Nanobody edits against the tellurite resistance protein TerB

The target was the tellurite resistance protein TerB from Stackebrandtia albiflava, possibly a single domain of it. The site was a mostly helical surface that mixed acidic and nonpolar side chains.

Target sequence: MIDLPLTRALVELVLFIDQSDEEVVDPDAAANCMHSLAGGFDRLDGQQRVEIAELLRVVASEQRDASSRRRVNDLVHELGLSA

Starting nanobody, 126 residues: QVQLVESGGGPVEAGGSLRLSCAASGRNPDIQYMAWFRQAPGKEREFLSVLRLLSDTTSIADSVKGRFTMSRDPAKITVYLQMNGLKPEDTAVYYCAAASFLLRFVIGRPSAYRDWGQGTQVTVSS

This is the structural model for those sequences.
């Protein structure tokens, strides 16, 4: 079962990379890493997708600034979880 | 399985205009971003513009800002590139690309986009 602490850790890594620049993270490596992440989510079944989507929305509500909150909510759509 | 089909390319005289179209076909519920790139002979693919479908926000490369405008049809997953004031150096194959997930600092990288069209040739004569 995917839980809230694990989802928070994932979001922290995604936000770190998203807020980076090419001096910190190679752009092509970052793009490939995110494709691998998305590919992992494509393997989830329907119930798992509902569970992760809800956890991501909870983590979004925990973000202190509006831009991070919006970015995490956007992940629900970008990872194909919004249905 | 997303298929992207570009159209609207062709020959045009310098100073002229063209509007390119890219239509997404098949099942594509996960497309969130559509972009235009071009590749001139002997050069690497160059980022031109990207549009986020959910918000209609766009980003345009400085090299074409003021001359090229990206837009979309709100009724379907089709995007356009309006190209004005065309120059011989705009001669290239123009590609449409799509992604579901896109980091801000990688929008100009071809590797950030999973789906690509076959391209449409634009030839600007002087």
């Amino acid at each position: 079962m995917i839980d809230l602490p694990l989802t928070r850790a994932l979001v922290e890594l995604v936000l770190f990379i998203d807020q980076s620049d090419e001096e910190v993270v190679d752009p092509d490596a970052a793009a490939n890493c995110m494709h691998s992440l998305a590919g992992g989510f494509d393997r989830l079944d329907g119930q798992q997708r509902v569970e992760i989507a809800e956890l991501l929305r909870v983590v979004a509500s925990e973000q202190r600034d509006a831009s991070s909150r919006r970015r995490v909510n956007d992940l629900v759509h970008e990872l194909g979880l919004s249905a | 399985q997303v298929q992207l089909v570009e159209s609207g390319g062709g020959p045009v005289e310098a100073g002229g205009s063209l509007r390119l179209s890219c239509a997404a076909s098949g099942r594509n519920p996960d497309i969130q971003y559509m972009a235009w790139f071009r590749q001139a002979p002997g050069k690497e693919r160059e980022f031109l513009s990207v549009l986020r479908l959910l918000s209609d926000t766009t980003s345009i490369a400085d090299s074409v800002k003021g001359r090229f405008t990206m837009s979309r049809d709100p009724a379907k997953i089709t995007v356009y590139l309006q190209m004005n004031g065309l120059k011989p150096e705009d001669t290239a194959v123009y590609y449409c690309a799509a992604a579901s997930f896109l980091l801000r600092f990688v929008i100009g990288r071809p590797s950030a986009y999973r789906d690509w069209g076959q391209g449409t040739q634009v030839t600007v004569s002087s």

Numbering runs sequentially along each chain, without an antibody scheme. All structures were modeled, so every binding effect here is a prediction and not a measurement.

The starting nanobody's CDR3 lay across the target's D18, P27, D28, M34 and H35 and reached R71 and E78. CDR1 also met target E78, while CDR2 met D74 and H77.

The first variant made Q32S in CDR1 and F105L in CDR3, and predicted engagement improved greatly over the start. Serine only grazed target H77 and E78, where glutamine had rested against E78. Leucine kept the phenylalanine's contacts with target V25 and P27 but left S20, D21 and A30. Binder F101 also reached target L37. These contacts did not readily explain the gain. Both edits were carried forward.

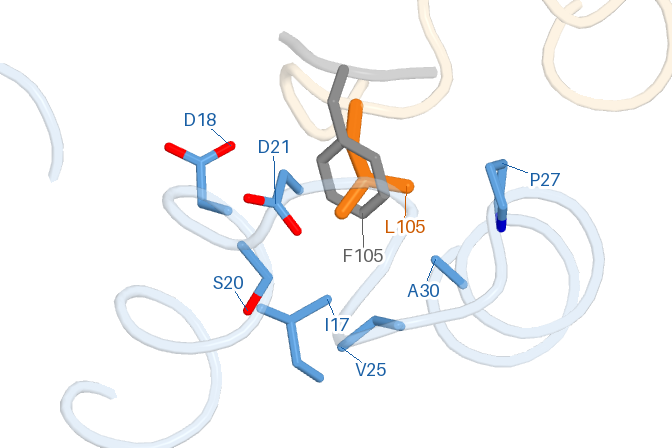
F105L near target D21, V25 and P27, with the old side chain gray, the new one orange and target residues blue. Throughout, dashed lines are the polar contacts of just the one model drawn; some don't hold up in repeat predictions, and the text doesn't count them.

It seemed from the models that P29F in CDR1 with F101L in CDR3 left affinity higher. Position 29 had no lasting target contact either way. Leucine 101 stayed against target M34 and E78 but gave up L37, L75 and L79, so the aromatic ring's wider reach was apparently dispensable. This became the running best.

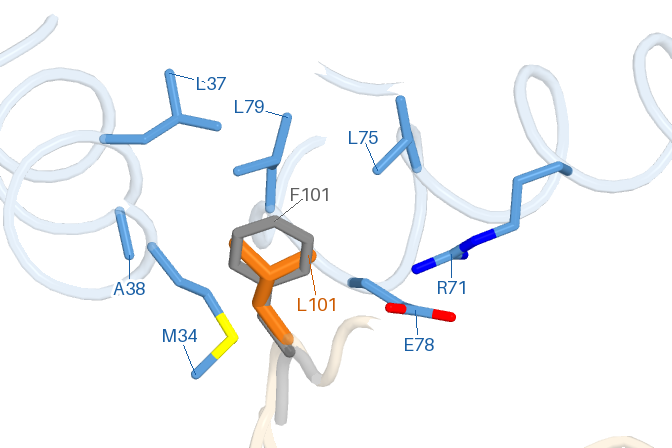
F101L among target M34, L37, L75, E78 and L79.

The predicted outcome for D30N in CDR1 with L102N in CDR3 was a large loss. Binder N30 gained a hydrogen bond to the backbone of target H77, and N102 kept the leucine's backbone bonds to target R71 and E78. However, the nanobody shifted, parting its Y33 from target E78 and breaking the salt bridge from its R52 to target D74.

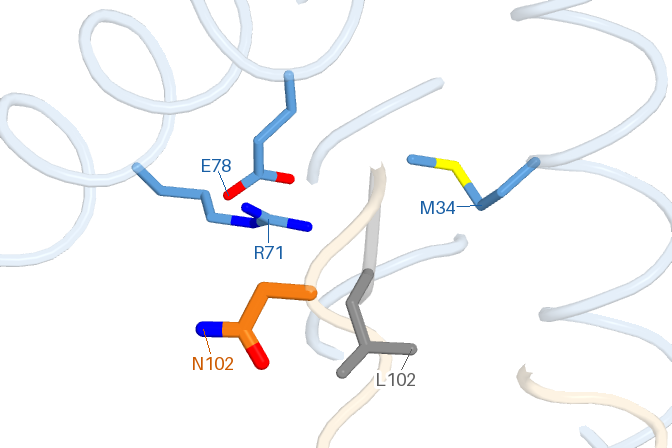
L102N beside target M34, R71 and E78.

A99D with L102N, both in CDR3, appeared highly detrimental to predicted binding. Aspartate 99 hydrogen-bonded to target H35, which alanine had not engaged. Again the binder lost its Y33 contacts with target E78 and its R52 bridge to D74, and the new polar contact evidently did not compensate.

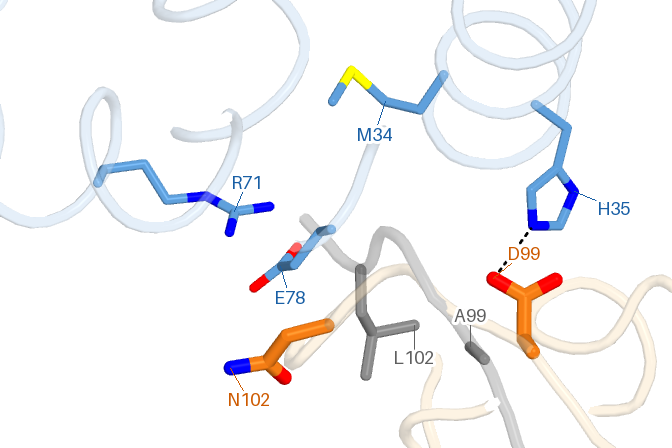
L102N and A99D with target M34, H35, R71 and E78.

Pairing L102N with A112G in CDR3 reduced modeled engagement relative to the running best. Binder N102 kept the backbone bond to target R71 but not to E78, and the bridge to target D74 went too. Position 112 barely reached the target as either alanine or glycine.

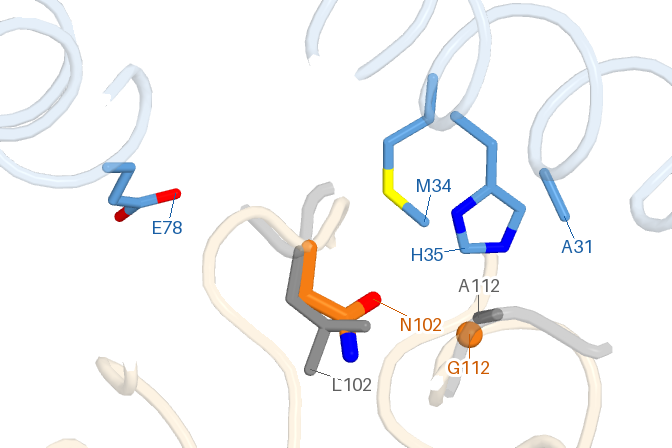
L102N and A112G with target A31, M34, H35 and E78.

S32N in CDR1 with R52K in CDR2 seemed to raise predicted affinity. Asparagine settled against target E78, which serine had only brushed. Lysine preserved the arginine's salt bridges to target D74 and E78, though it sat near the like-charged R71. The closer fit at 32 may have helped, but the edits were not tested separately. Both joined the running best.

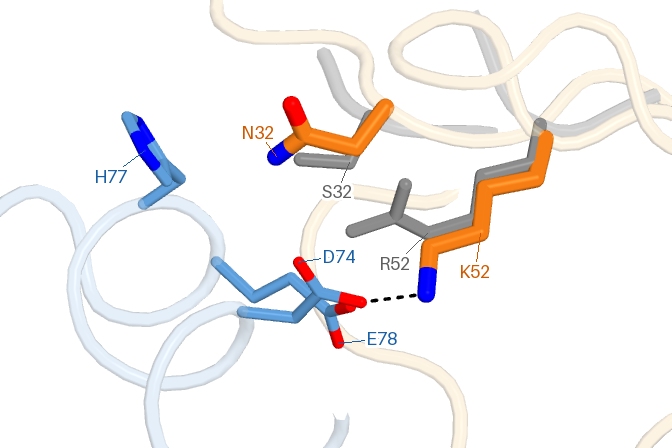
R52K and S32N facing target D74, H77 and E78.

On this new background, the computed outcome for L102N with A112G was a heavy loss. Position 102 kept its backbone bonds and 112 remained marginal, but the binder moved, and its N32 and Y33 came away from target E78.

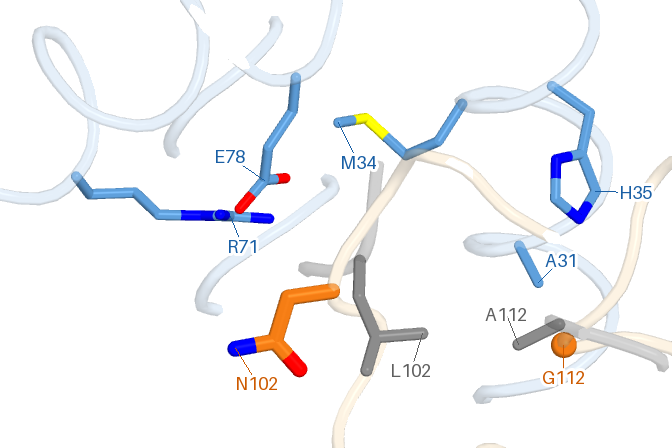
L102N and A112G near target M34, H35, R71 and E78.

L102V with L103Y in CDR3 appeared severely detrimental in the prediction. No reliable binding arrangement emerged, so new contacts could not be read. Binder L103 had nestled against target I17, D18 and M34, where tyrosine may have been too bulky, though the branched valine could equally have disturbed the loop.

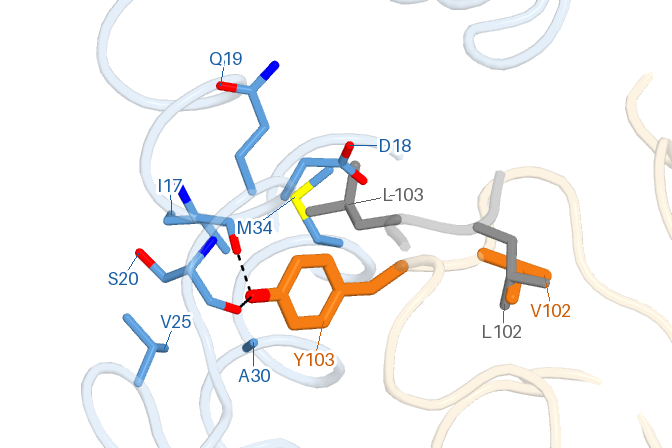
L103Y and L102V with target I17, D18, A30 and M34.

The effect of R109E with R114Q in CDR3 was lower predicted engagement. Glutamate 109 still lay against target P27, but replaced a salt bridge to D28 with like-charge proximity, a plausible cost. Glutamine 114 kept contact with the side chain of target H35 while losing the arginine's bond to its backbone.

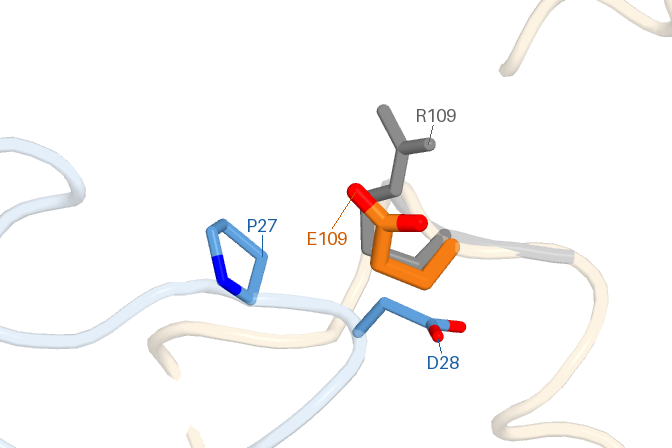
R109E beside target P27 and D28.

L53W in CDR2 with L102N seemed to leave modeled affinity far lower. Neither residue at 53 made steady contact with the target. Binder N102 retained its backbone bonds, yet N32 and Y33 again lost hold of target E78.

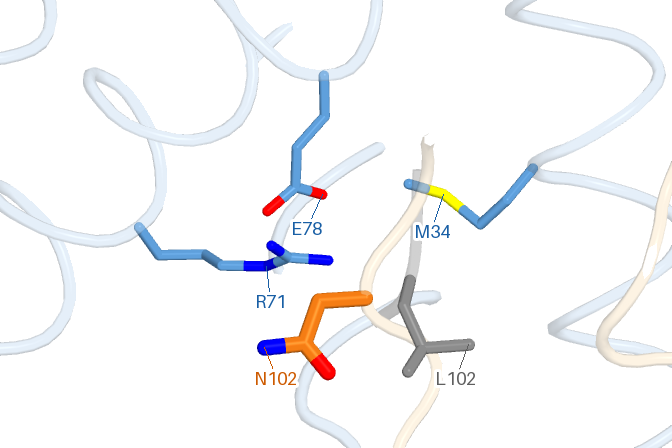
L102N with target M34, R71 and E78.

Compared with the running best, D30N with L102N was again a large predicted loss. Where aspartate had skimmed target H77 and G80, binder N30 bonded to the backbone of H77 and E78 and rested on G80. These additions came with the loss of the binder's N32 and Y33 contacts to target E78.

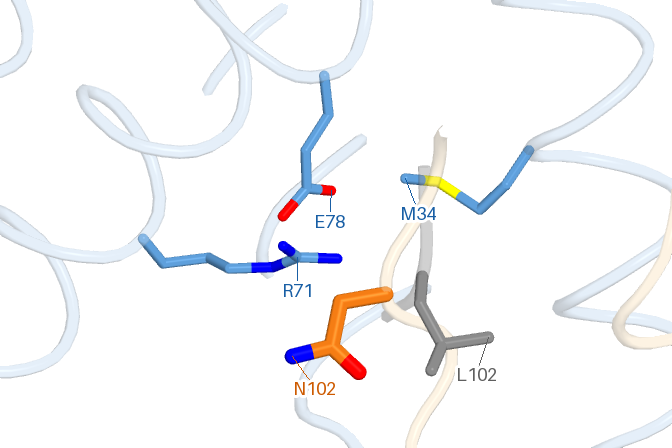
L102N and the target residues M34, R71 and E78.

A99D with L102N, retried on this background, appeared very harmful to computed binding. Binder D99 found target H35 as before, but the nanobody shifted and its N32 and Y33 left target E78. L102N had never been tried alone, but losses with such different partners suggested it was the shared cause. Since its backbone bonds mostly survived, leucine may have mattered for the loop's shape.

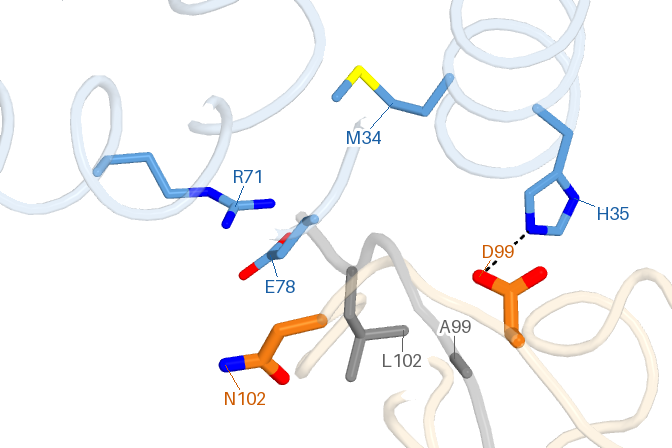
L102N and A99D near target M34, H35, R71 and E78.

Y33H in CDR1 with L101I in CDR3 reduced predicted engagement. Histidine kept the tyrosine's hydrogen bond and packing with target E78, while isoleucine added target A38 and L79 to the leucine's contacts. Binder R104 and L105 loosened from target D18 and S20, respectively. As with phenylalanine earlier, broader contact at 101 did not accompany a better design.

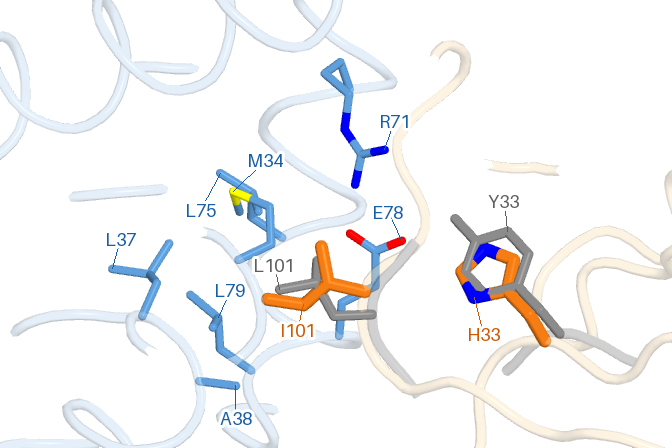
L101I among target M34, A38, E78 and L79.

S100D with L102F in CDR3 seemed to leave predicted affinity much lower. Aspartate 100, like serine, hardly touched the target, but brought a negative charge toward its E78. Phenylalanine 102 kept the backbone bond to target E78 and lost the one to R71. Either change could have hurt, despite a new salt bridge from binder R109 to target E22.

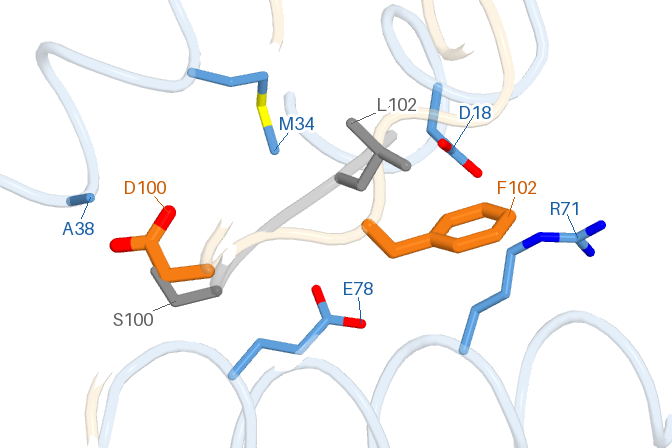
L102F and S100D with target M34, A38, R71 and E78.

The modeled outcome for K52W in CDR2 with V106A in CDR3 was a loss. Tryptophan could not replace the lysine's salt bridges to target D74 and E78. Alanine only skimmed target P27 and A31, whereas valine had fitted against A30, A31 and M34. Both edits removed contacts that suited the local chemistry.

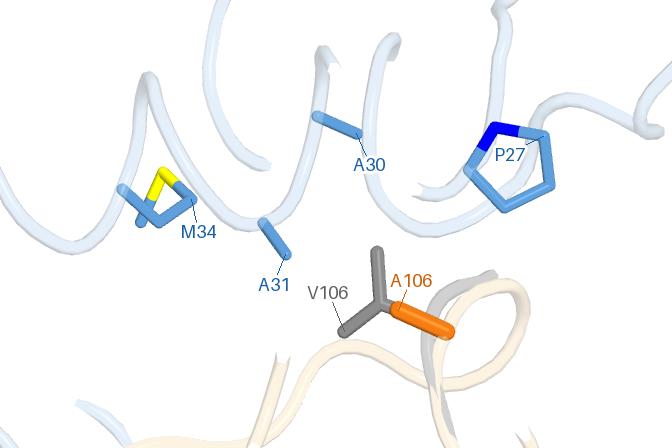
V106A opposite target P27, A30, A31 and M34.

R104V with S111N in CDR3 appeared inconsequential for predicted binding, and the running best was kept. Valine preserved the backbone bond and packing with target D18, losing the arginine's bond to Q19. Asparagine kept the backbone bond to target H35 but not the serine's bond to D28. Those side-chain bonds, and the charge at 104, were probably expendable.

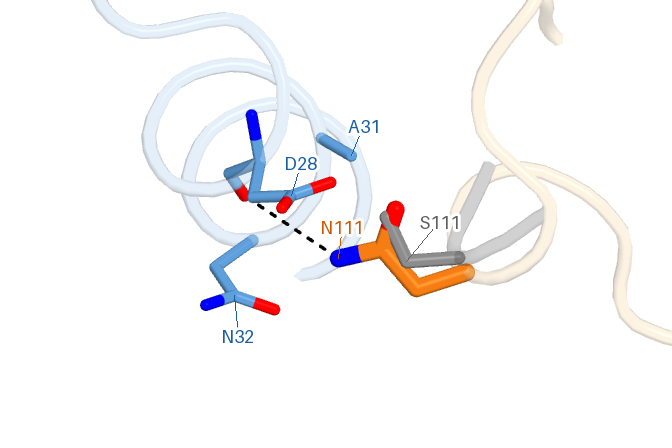
S111N near target D28, A31 and N32.

N32Q with Y33M in CDR1 sharply reduced computed engagement. Glutamine reached target H77 as well as E78. Methionine still lay against target E78 but could not supply the tyrosine's hydrogen bond. That bond was a plausible contributor, although the histidine variant had kept it and still fallen behind.

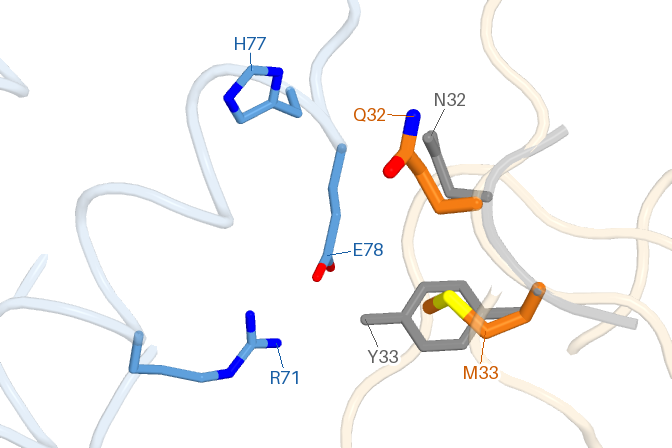
N32Q and Y33M with target R71, H77 and E78.

R104K with A112S in CDR3 seemed to lower predicted affinity. Lysine kept only the backbone bond to target D18, while serine 112 stayed as peripheral as alanine. Binder S111 lost its bond to target D28, and R114 lost contacts with H35. Given that valine had been tolerated at 104, packing there may have mattered more than charge, or the cost may have come from 112.

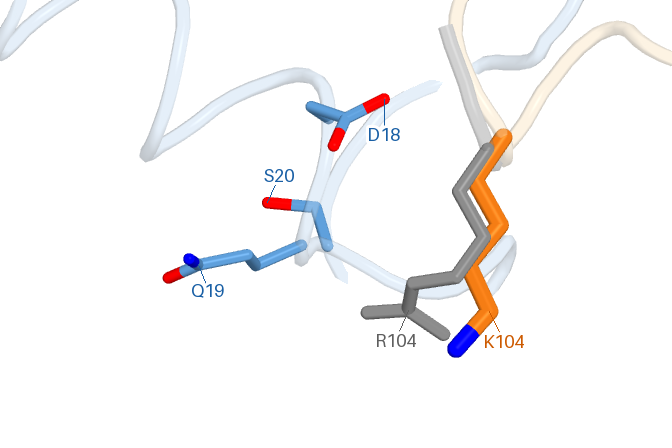
R104K beside target D18, Q19 and S20.

The predicted outcome for L101W with A112E in CDR3 was a steep loss. The modeling gave no trustworthy placement for the binder. Tryptophan may have crowded the leucine's spot against target M34 and E78, or glutamate may have fitted poorly near target A31, M34 and H35.

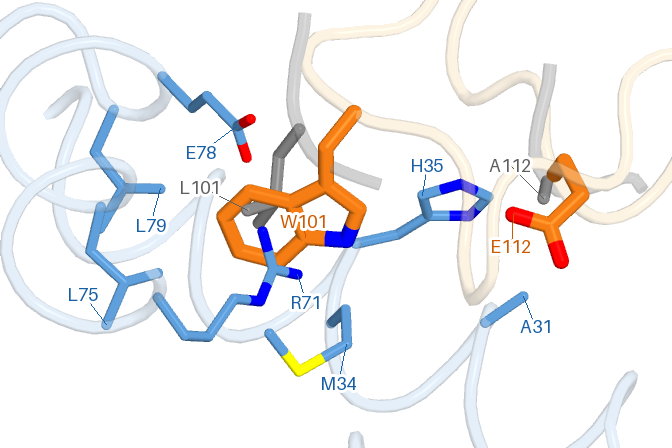
L101W and A112E with target A31, M34, H35, L75 and E78.

The best design overall was the one reached with S32N and R52K. It differed from the start by P29F, Q32N, R52K, F101L and F105L, had a confidently modeled interface, and was predicted to bind far better.

Best design: QVQLVESGGGPVEAGGSLRLSCAASGRNFDINYMAWFRQAPGKEREFLSVLKLLSDTTSIADSVKGRFTMSRDPAKITVYLQMNGLKPEDTAVYYCAAASLLLRLVIGRPSAYRDWGQGTQVTVSS

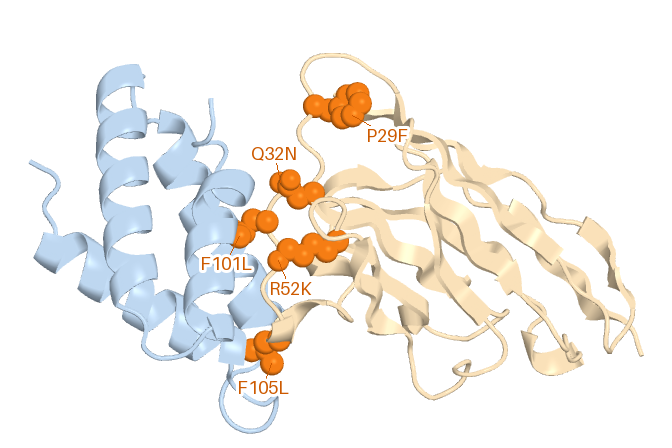
The whole final complex, with the target pale blue, the binder pale orange and side chains that differ from the start as orange spheres.

Across these paired edits, the predictions favored a CDR3 with medium-sized aliphatic side chains. Binder L101, L103 and V106 gathered around target M34, while L105 covered the stretch around target V25 and P27. Keeping leucine at 102, whose backbone bonded to target R71 and E78, was the most consistent preference.

Around this core, the predictions favored positive charges facing the target's acids, with binder K52 at D74 and E78 and binder R109 at D28. They also favored binder N32 and Y33 against target E78, with the tyrosine donating a hydrogen bond, and binder R114 against target H35. Positions 104 and 111, which bonded through their backbones, accepted at least one pair of replacements.

The predictions argued against replacing binder L102, especially with asparagine, against large aromatics at 101 or 103, and against trimming V106. Designs that gave up the positive charge at 52 or 109, or added an acid to CDR3, also fared worse. Extra hydrogen bonds at the rim did not make up for a lost hold on target D74 and E78.